# Mutations in a minibinder against YcfA

The target was the putative RNA binding protein YcfA, of the bacterial HicA-like mRNA interferase family.

Target sequence: MKDVDTLLREFADLTTGANVTCRELLKILRDFGFQIIDCGRGGHKIAKHPAISIAESPNFDCGHDLGTKVKRVYLKKLFHFVELHKEAIKGHLDHDARR

Starting binder: SIAEVFNLESEDDDEEILRIKFRLFLEEYLAALRRNGASPRELRRARRRLRREFRAFMRKYRRRMRAQ

Computed backbone of the complex, before any changes:
């Protein structure tokens, strides 16, 4: 399992790329430990992390299938969220890696 | 309280998202109470209280959205 700093570097690189797909975004969110919750309307989702309350959890749109290009506004929103909560996410990843 | 957990200033959440989040929050809250020994009666009481608090939160949320 990669550490949080490596994942943040990968996410930062992803946010600068063109044509980032839903599949790519969901993969890195899951690498951080997020659970992806479908909202029951097309491609709209909530990213829930075990260390962060559902109430604070960001929502985003991934389109109708995993090949859909993700809007840059959502990439930036999710990257900022991970950055803001880096220590909580790191604590979770470090605990999980020891087991 | 629901007002301490859910922030009226969360600009990205619409009413449908808030309802989904409350449902999930309530599930986790009740599961934790059950793990800590809450009886079925205690769980029903907690559910009613949190649903009442969420309705109050949603009334404030709707007023805020109309003022914008």

Every structure and binding outcome here was predicted by computation, and none was measured.

## The binder's acidic loop and helix 2

The predicted outcome of Val5→Ile/Asp13→Gln/Ile17→Leu/Lys21→Arg was a large loss of target engagement. In the starting binder, the first incumbent, Val5 had grazed target Ala55, Asp13 had hydrogen-bonded to Asn59, and Ile17 had rested on Cys39. Lys21 had lain against target Ile54 and Ala55 while hydrogen-bonding to the backbone of Ala55 and Ser57. The variant could not be placed reliably, leaving the responsible mutation unknown.

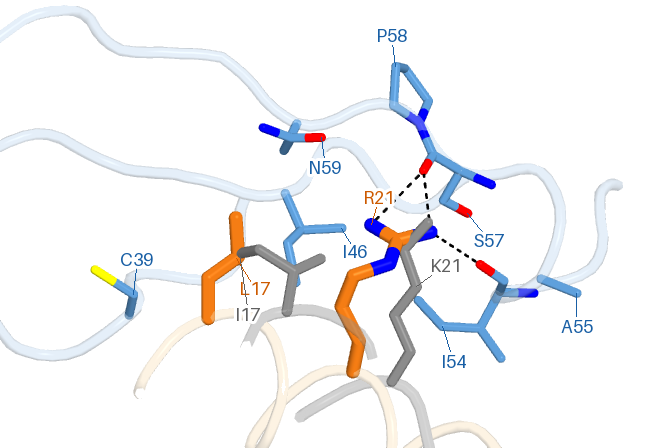
Lys21→Arg and Ile17→Leu near target Cys39, Ile54, Ala55 and Ser57, with old side chains gray, new ones orange and target residues blue. Dashes in these pictures mark polar contacts in a single prediction; the discussion ignores those that don't recur across predictions.

Carrying Asp14→Ala/Glu16→Arg/Leu24→Phe, the binder was predicted to bind far less readily. Both acids had formed salt bridges with target Arg41, and Leu24 had packed against Ile37 and Ile54. No dependable complex emerged; lost charge pairing and crowding by the phenyl ring were both possible causes.

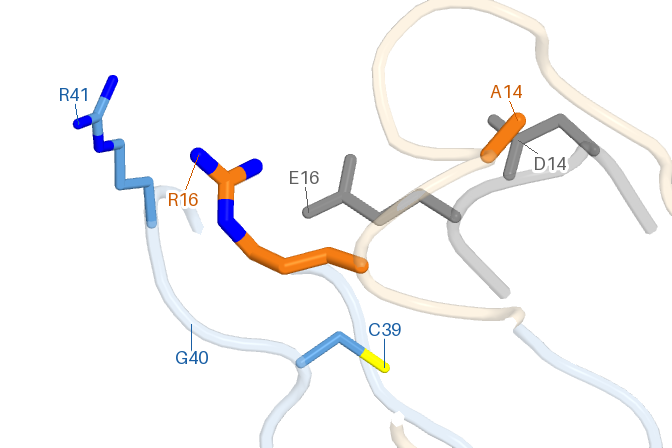
Glu16→Arg and Asp14→Ala beside target Cys39, Gly40 and Arg41.

With Asp14→Glu/Ile17→Met/Phe25→Ala/Glu28→Gln in place, modelled engagement was much worse than the incumbent's. Alanine removed the ring that had covered target Ile54, while the other mutations altered the partners of Arg41, Cys39 and, marginally, Lys48. The binding mode was too uncertain to separate their effects.

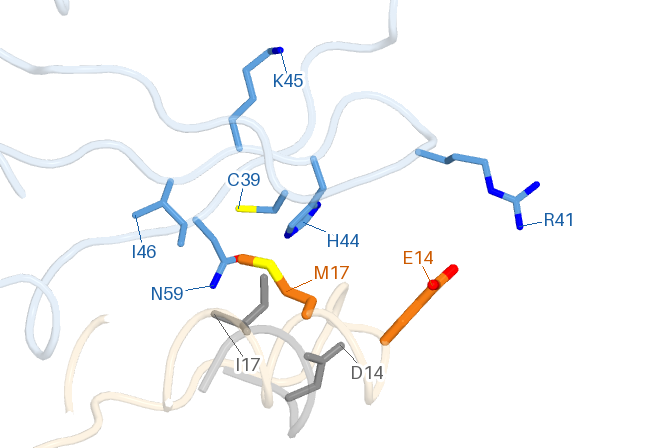
Ile17→Met and Asp14→Glu near target Cys39, Arg41 and Ile46.

With Asp13→Glu/Glu16→Ala/Ile20→Thr/Lys21→Arg, the binder was expected to bind far less avidly. No reliable arrangement was found. Threonine put a smaller, polar side chain where Ile20 had met target Cys39, but the partners of Asn59, Arg41 and the Ala55 and Ser57 backbone had changed too.

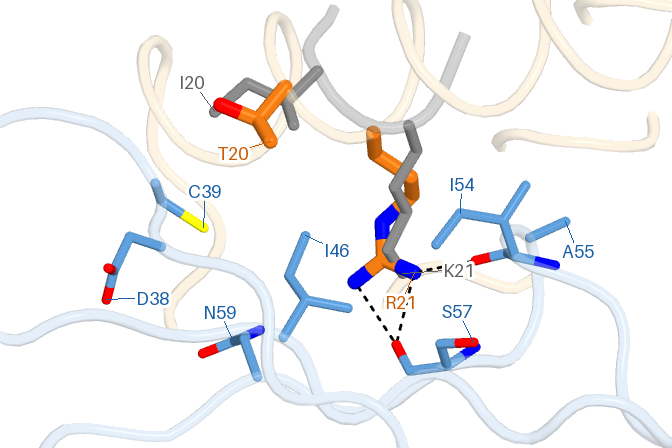
Lys21→Arg and Ile20→Thr near target Cys39, Ile54, Ala55 and Ser57.

Introduced alone, Phe25→Tyr left predicted affinity about the same. Tyrosine lay against target Ile54 as phenylalanine had, suggesting that the ring supplied the contact and the hydroxyl added little. The starting binder remained the incumbent.

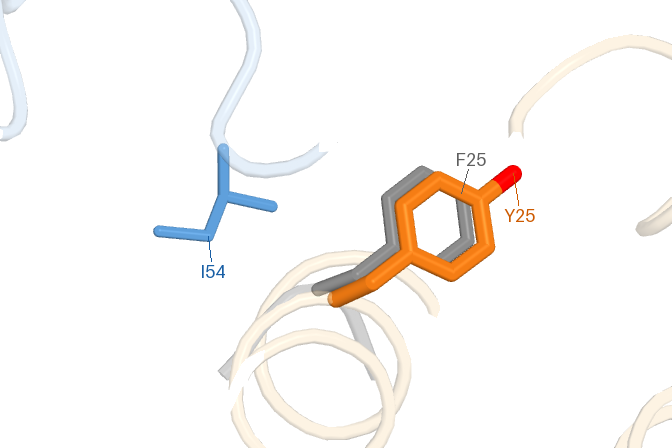
Phe25→Tyr beside target Ile54.

The computed outcome of Asp12→Thr/Asp13→Leu/Glu16→Trp was a large loss. Thr12 kept neither Asp12's backbone hydrogen bond to target Asn59 nor its salt bridge to Lys77, and Leu13 only brushed Asn59. Trp16 settled against target Cys39, Arg41 and His44, but both salt bridges to Arg41 disappeared, as did Ile17's contact with Cys39. The new packing apparently could not offset these losses.

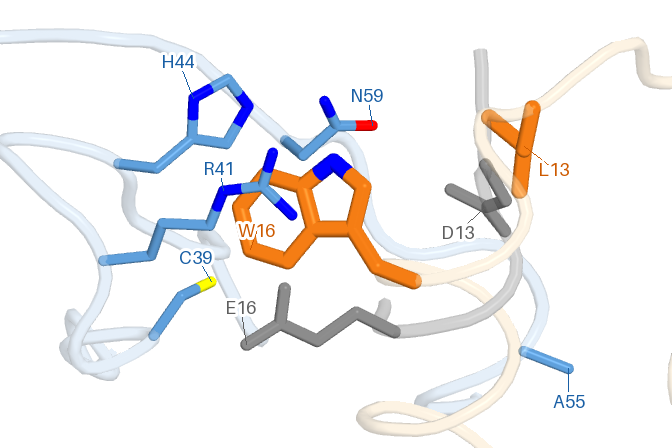
Glu16→Trp and Asp13→Leu near target Cys39, Arg41, His44 and Asn59.

Bearing Asp12→Glu/Asp13→Ser/Glu16→Asp, the binder was predicted to bind much less readily. The acids at 12 and 16 kept their charge but changed length, and serine replaced a hydrogen-bond partner of target Asn59. Reach may have mattered, although no trustworthy complex was available to show it.

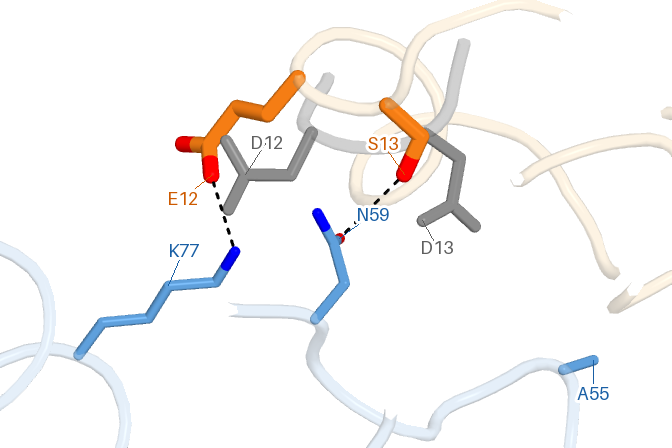
Asp12→Glu and Asp13→Ser near target Asn59 and Lys77.

## Around target Ile54, Ala55 and Arg41

With Phe6→Leu/Asp13→Phe/Lys21→Val/Phe25→Asn in place, predicted engagement fell far below the incumbent's. The mutations removed the rings on target Ala55 and Ile54, the carboxylate facing Asn59 and the amine facing the target backbone. The variant's position on the target was unresolved.

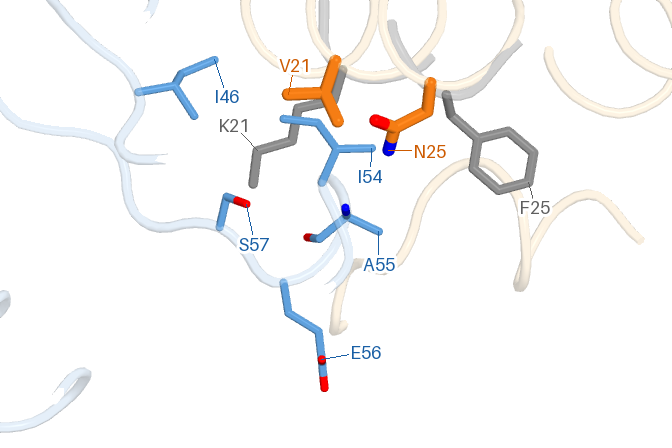
Lys21→Val and Phe25→Asn near target Ile54, Ala55 and Ser57, with the variant laid onto the earlier design's pose.

With Leu24→Ile, the binder was expected to bind more avidly. Isoleucine retained the packing against target Ile37 and Ile54, while binder Ile20 gained contact with Ile46 and Lys21 with Ser57. Moving the side-chain branch nearer the backbone may have let helix 2 seat more closely. This variant became the incumbent.

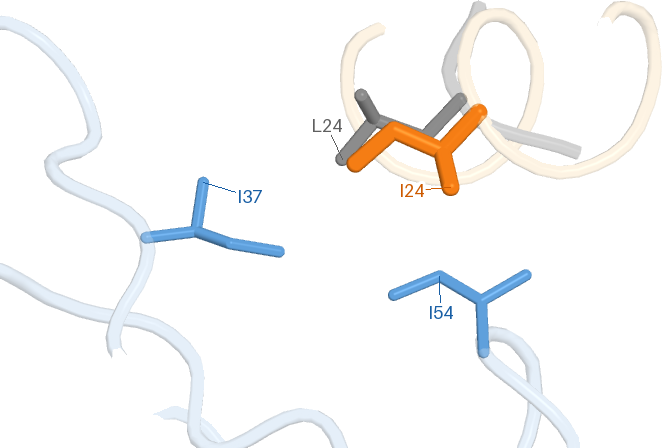
Leu24→Ile beside target Ile37 and Ile54.

Added to that design, Glu16→Lys roughly conserved predicted affinity. The packing and salt bridge with target Arg41 gave way to a hydrogen bond to the Cys39 backbone. Position 16 therefore seemed not to need an acid, at least with that bond in exchange. The mutation was not retained.

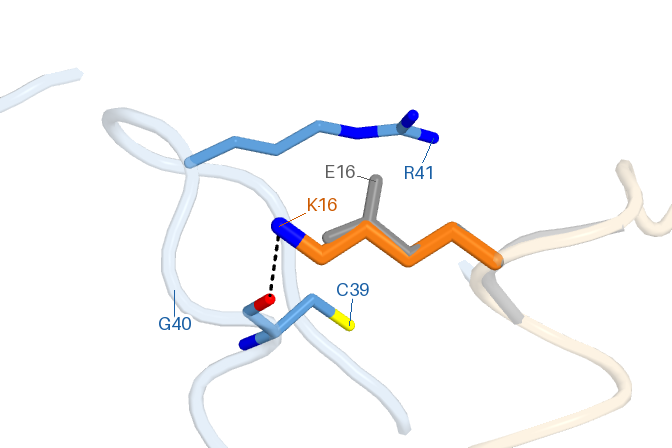
Glu16→Lys beside target Cys39, Gly40 and Arg41.

The modelled outcome of Asp13→Ala/Ile17→Lys/Lys21→Leu was a large loss. Ile17 had packed against target Cys39, Ile46 and Asn59, a partly nonpolar site that may have suited lysine poorly. The side chains at 13 and 21 also lost their capacity to hydrogen-bond, and no credible complex was obtained.

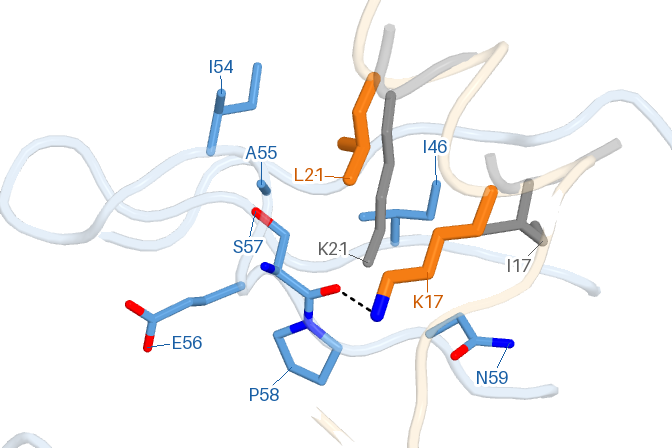
Lys21→Leu and Ile17→Lys near target Ile46, Ile54, Ser57 and Asn59.

## The target's Ala55 to Asn59 stretch and its surroundings

Carrying Glu9→Ser/Ser10→Asp/Glu16→His, the binder was predicted to bind more readily. Loop positions 9 and 10 had made no persistent contact. Asp10 now lay against target Pro58, hydrogen-bonded to Asn59, including its backbone, and formed a salt bridge with Lys77. Ser9 grazed target Ala55, and binder Leu8 reached Glu56. His16 gave up the salt bridge to target Arg41 but still packed against it, and bonded to the Cys39 backbone. Asp10 was a plausible contributor, though it was not tested alone. All three mutations were carried forward.

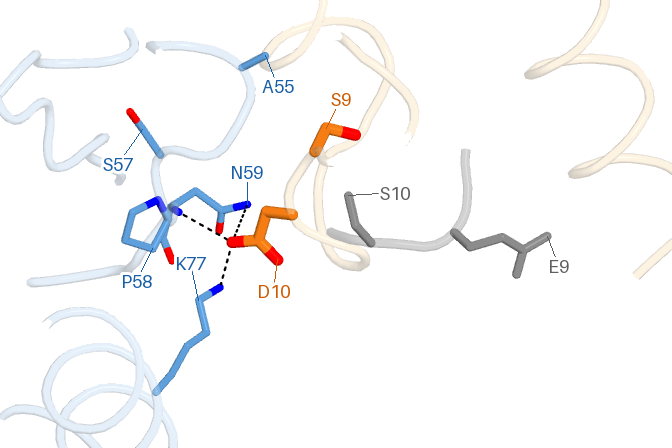
Ser10→Asp and Glu9→Ser near target Ala55, Pro58, Asn59 and Lys77, with the old binder laid onto the new pose.

With Val5→Ile/Leu8→Phe/Asp13→Leu in place, computed engagement was far worse than the incumbent's. Ile5 made firmer contact with target Ala55, but Phe8 left Glu56 and Leu13 left Asn59. Binder Phe6 also lost Ala55, and Asp10 lost Pro58 and the Asn59 backbone, suggesting that the loop and the end of helix 1 had shifted.

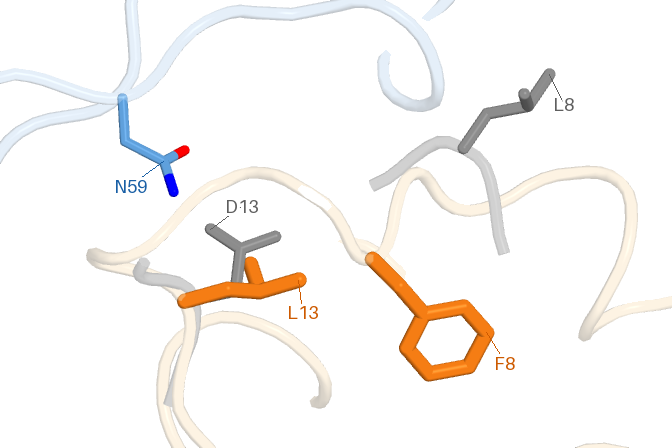
Leu8→Phe and Asp13→Leu shown with target Asn59, with the old binder laid onto the new pose.

With Phe6→Leu/Phe25→Glu/Glu28→Leu, the binder was expected to bind much less avidly. Leu6 no longer held target Ala55, Leu28 lost a faint contact with Lys48, and binder Lys21 came away from Ile46. Glu25 still met target Ile54, but a carboxylate was probably a poorer cover for that nonpolar side chain than a ring.

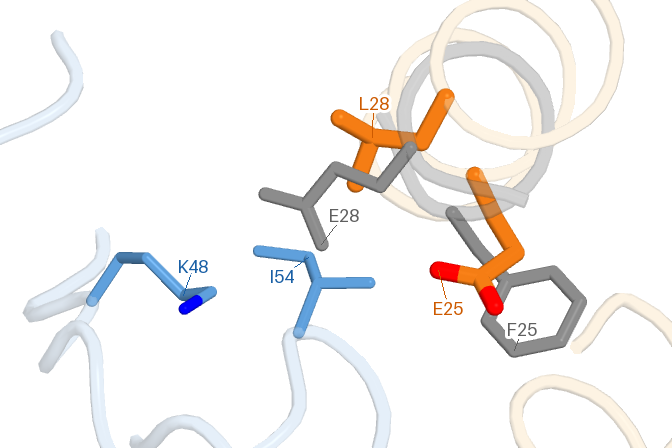
Phe25→Glu and Glu28→Leu near target Lys48 and Ile54.

Introduced together, Asp13→Thr/Asp14→Gln/Lys21→Met severely compromised predicted affinity. They removed the charges facing target Asn59 and Arg41, along with Lys21's amine. Methionine could mimic lysine's hydrocarbon stem but not its hydrogen bonds to the target backbone. The modelled placement was unreliable, so this explanation remained tentative.

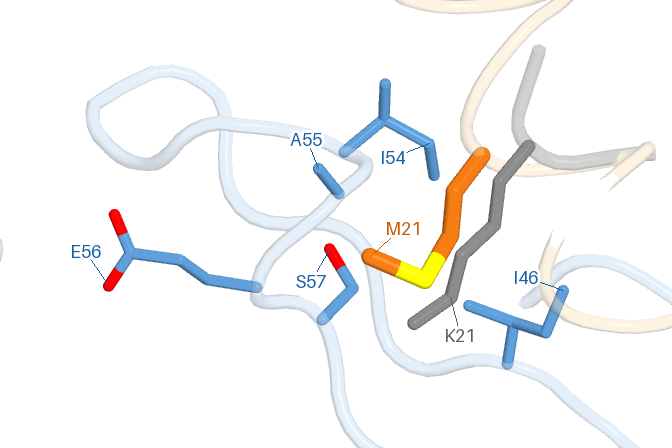
Lys21→Met near target Ile46, Ile54, Ala55 and Ser57, with the variant laid onto the earlier design's pose.

The predicted outcome of Leu8→Gly/Glu11→Pro/Tyr29→Gln/Tyr61→Phe was an improvement. Gly8 only skimmed target Ala55 and Glu56, where leucine had packed against Glu56, and the other positions had no lasting target contact before or after. The contacts did not explain the gain, although glycine and proline may have favored a suitable loop shape. This variant became the incumbent.

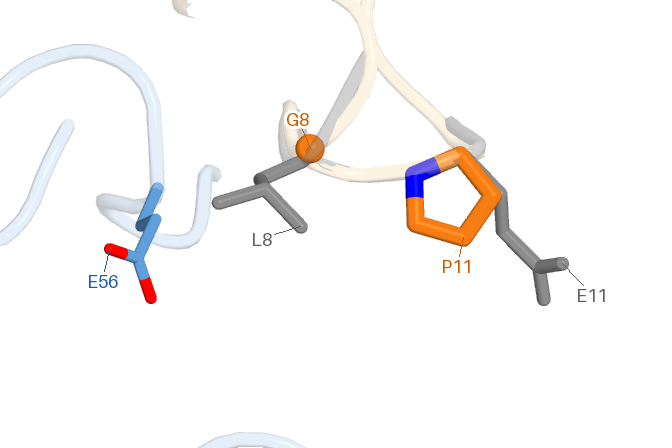
Leu8→Gly and Glu11→Pro shown with target Glu56.

Bearing Gly8→Pro/Asp10→Asn/His16→Pro, the binder was predicted to bind less readily. Neutral Asn10 lost the salt bridge to target Lys77 and the hydrogen bonds to Asn59, keeping only glancing contacts. Pro8 lost touch with the target, and Pro16 dropped the bond to Cys39 and only brushed Arg41. Binder Ile17 gained Cys39 while Lys21 lost Ile46. Both the lost polar bonds and the prolines' backbone restraints could have contributed.

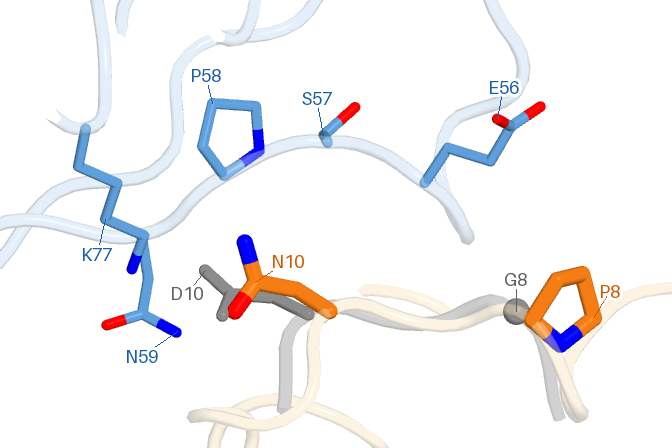
Asp10→Asn and Gly8→Pro near target Glu56, Pro58, Asn59 and Lys77.

With Lys21→Arg alone in place, modelled engagement was far worse than the incumbent's. Lysine had packed against target Ile46, Ile54, Ala55 and Ser57; arginine packed only against Ile54. It kept the hydrogen bond to the Ser57 backbone but traded the one to Ala55 for one to Ile54, and binder Asp10 lost Pro58. Since charge was unchanged, the broader guanidinium group probably fitted the site poorly.

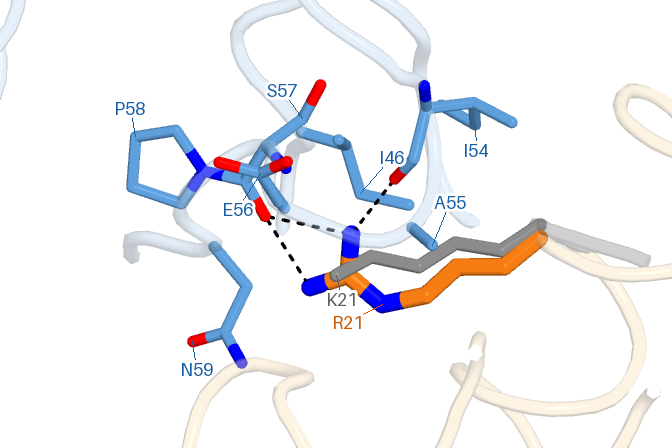
Lys21→Arg near target Ile46, Ile54, Ala55, Ser57 and Pro58.

## The complete interface

The best design combined Leu8→Gly/Glu9→Ser/Ser10→Asp/Glu11→Pro/Glu16→His/Leu24→Ile/Tyr29→Gln/Tyr61→Phe. It was predicted to bind far better than the starting binder, with a confidently modelled interface.

Final binder: SIAEVFNGSDPDDDEHILRIKFRIFLEEQLAALRRNGASPRELRRARRRLRREFRAFMRKFRRRMRAQ

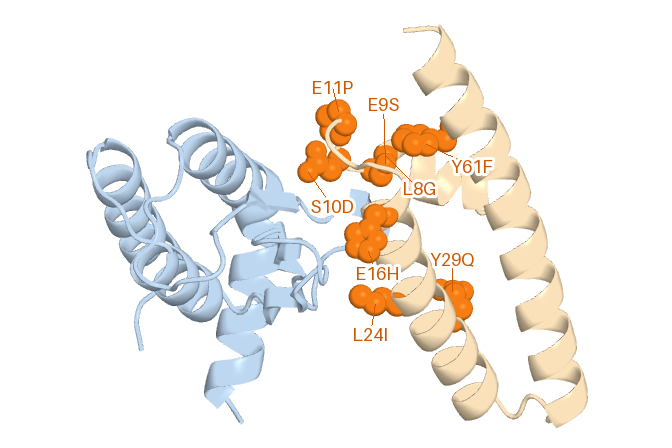
The final complex, with the target pale blue, the binder pale orange and side chains that differ from the start as orange spheres.

## What the predictions favored

The predictions favored a nonpolar face on binder helix 2, with Ile17, Ile20 and Ile24 together covering target Ile37, Cys39, Ile46 and Ile54. Isoleucine outperformed leucine at 24, and either phenylalanine or tyrosine served at 25 against Ile54, while Phe6 covered Ala55. Position 21 called for lysine, whose slender stem packed while its amine could reach the target backbone at Ala55 and Ser57.

Around this core, the favored design set acids against polar and basic target residues: Asp10 and Asp12 at Lys77, Asp10 and Asp13 at Asn59, Asp14 at Arg41 and Glu28 at Lys48. Position 16 was more permissive, accepting glutamate against Arg41, or lysine or histidine bonded to the Cys39 backbone.

The clearest change to avoid was arginine at 21. Replacing the loop aspartates, removing the rings at 6 or 25, or putting proline at 8 or 16 also accompanied predicted losses, but only in combined mutations, so their individual costs remained uncertain.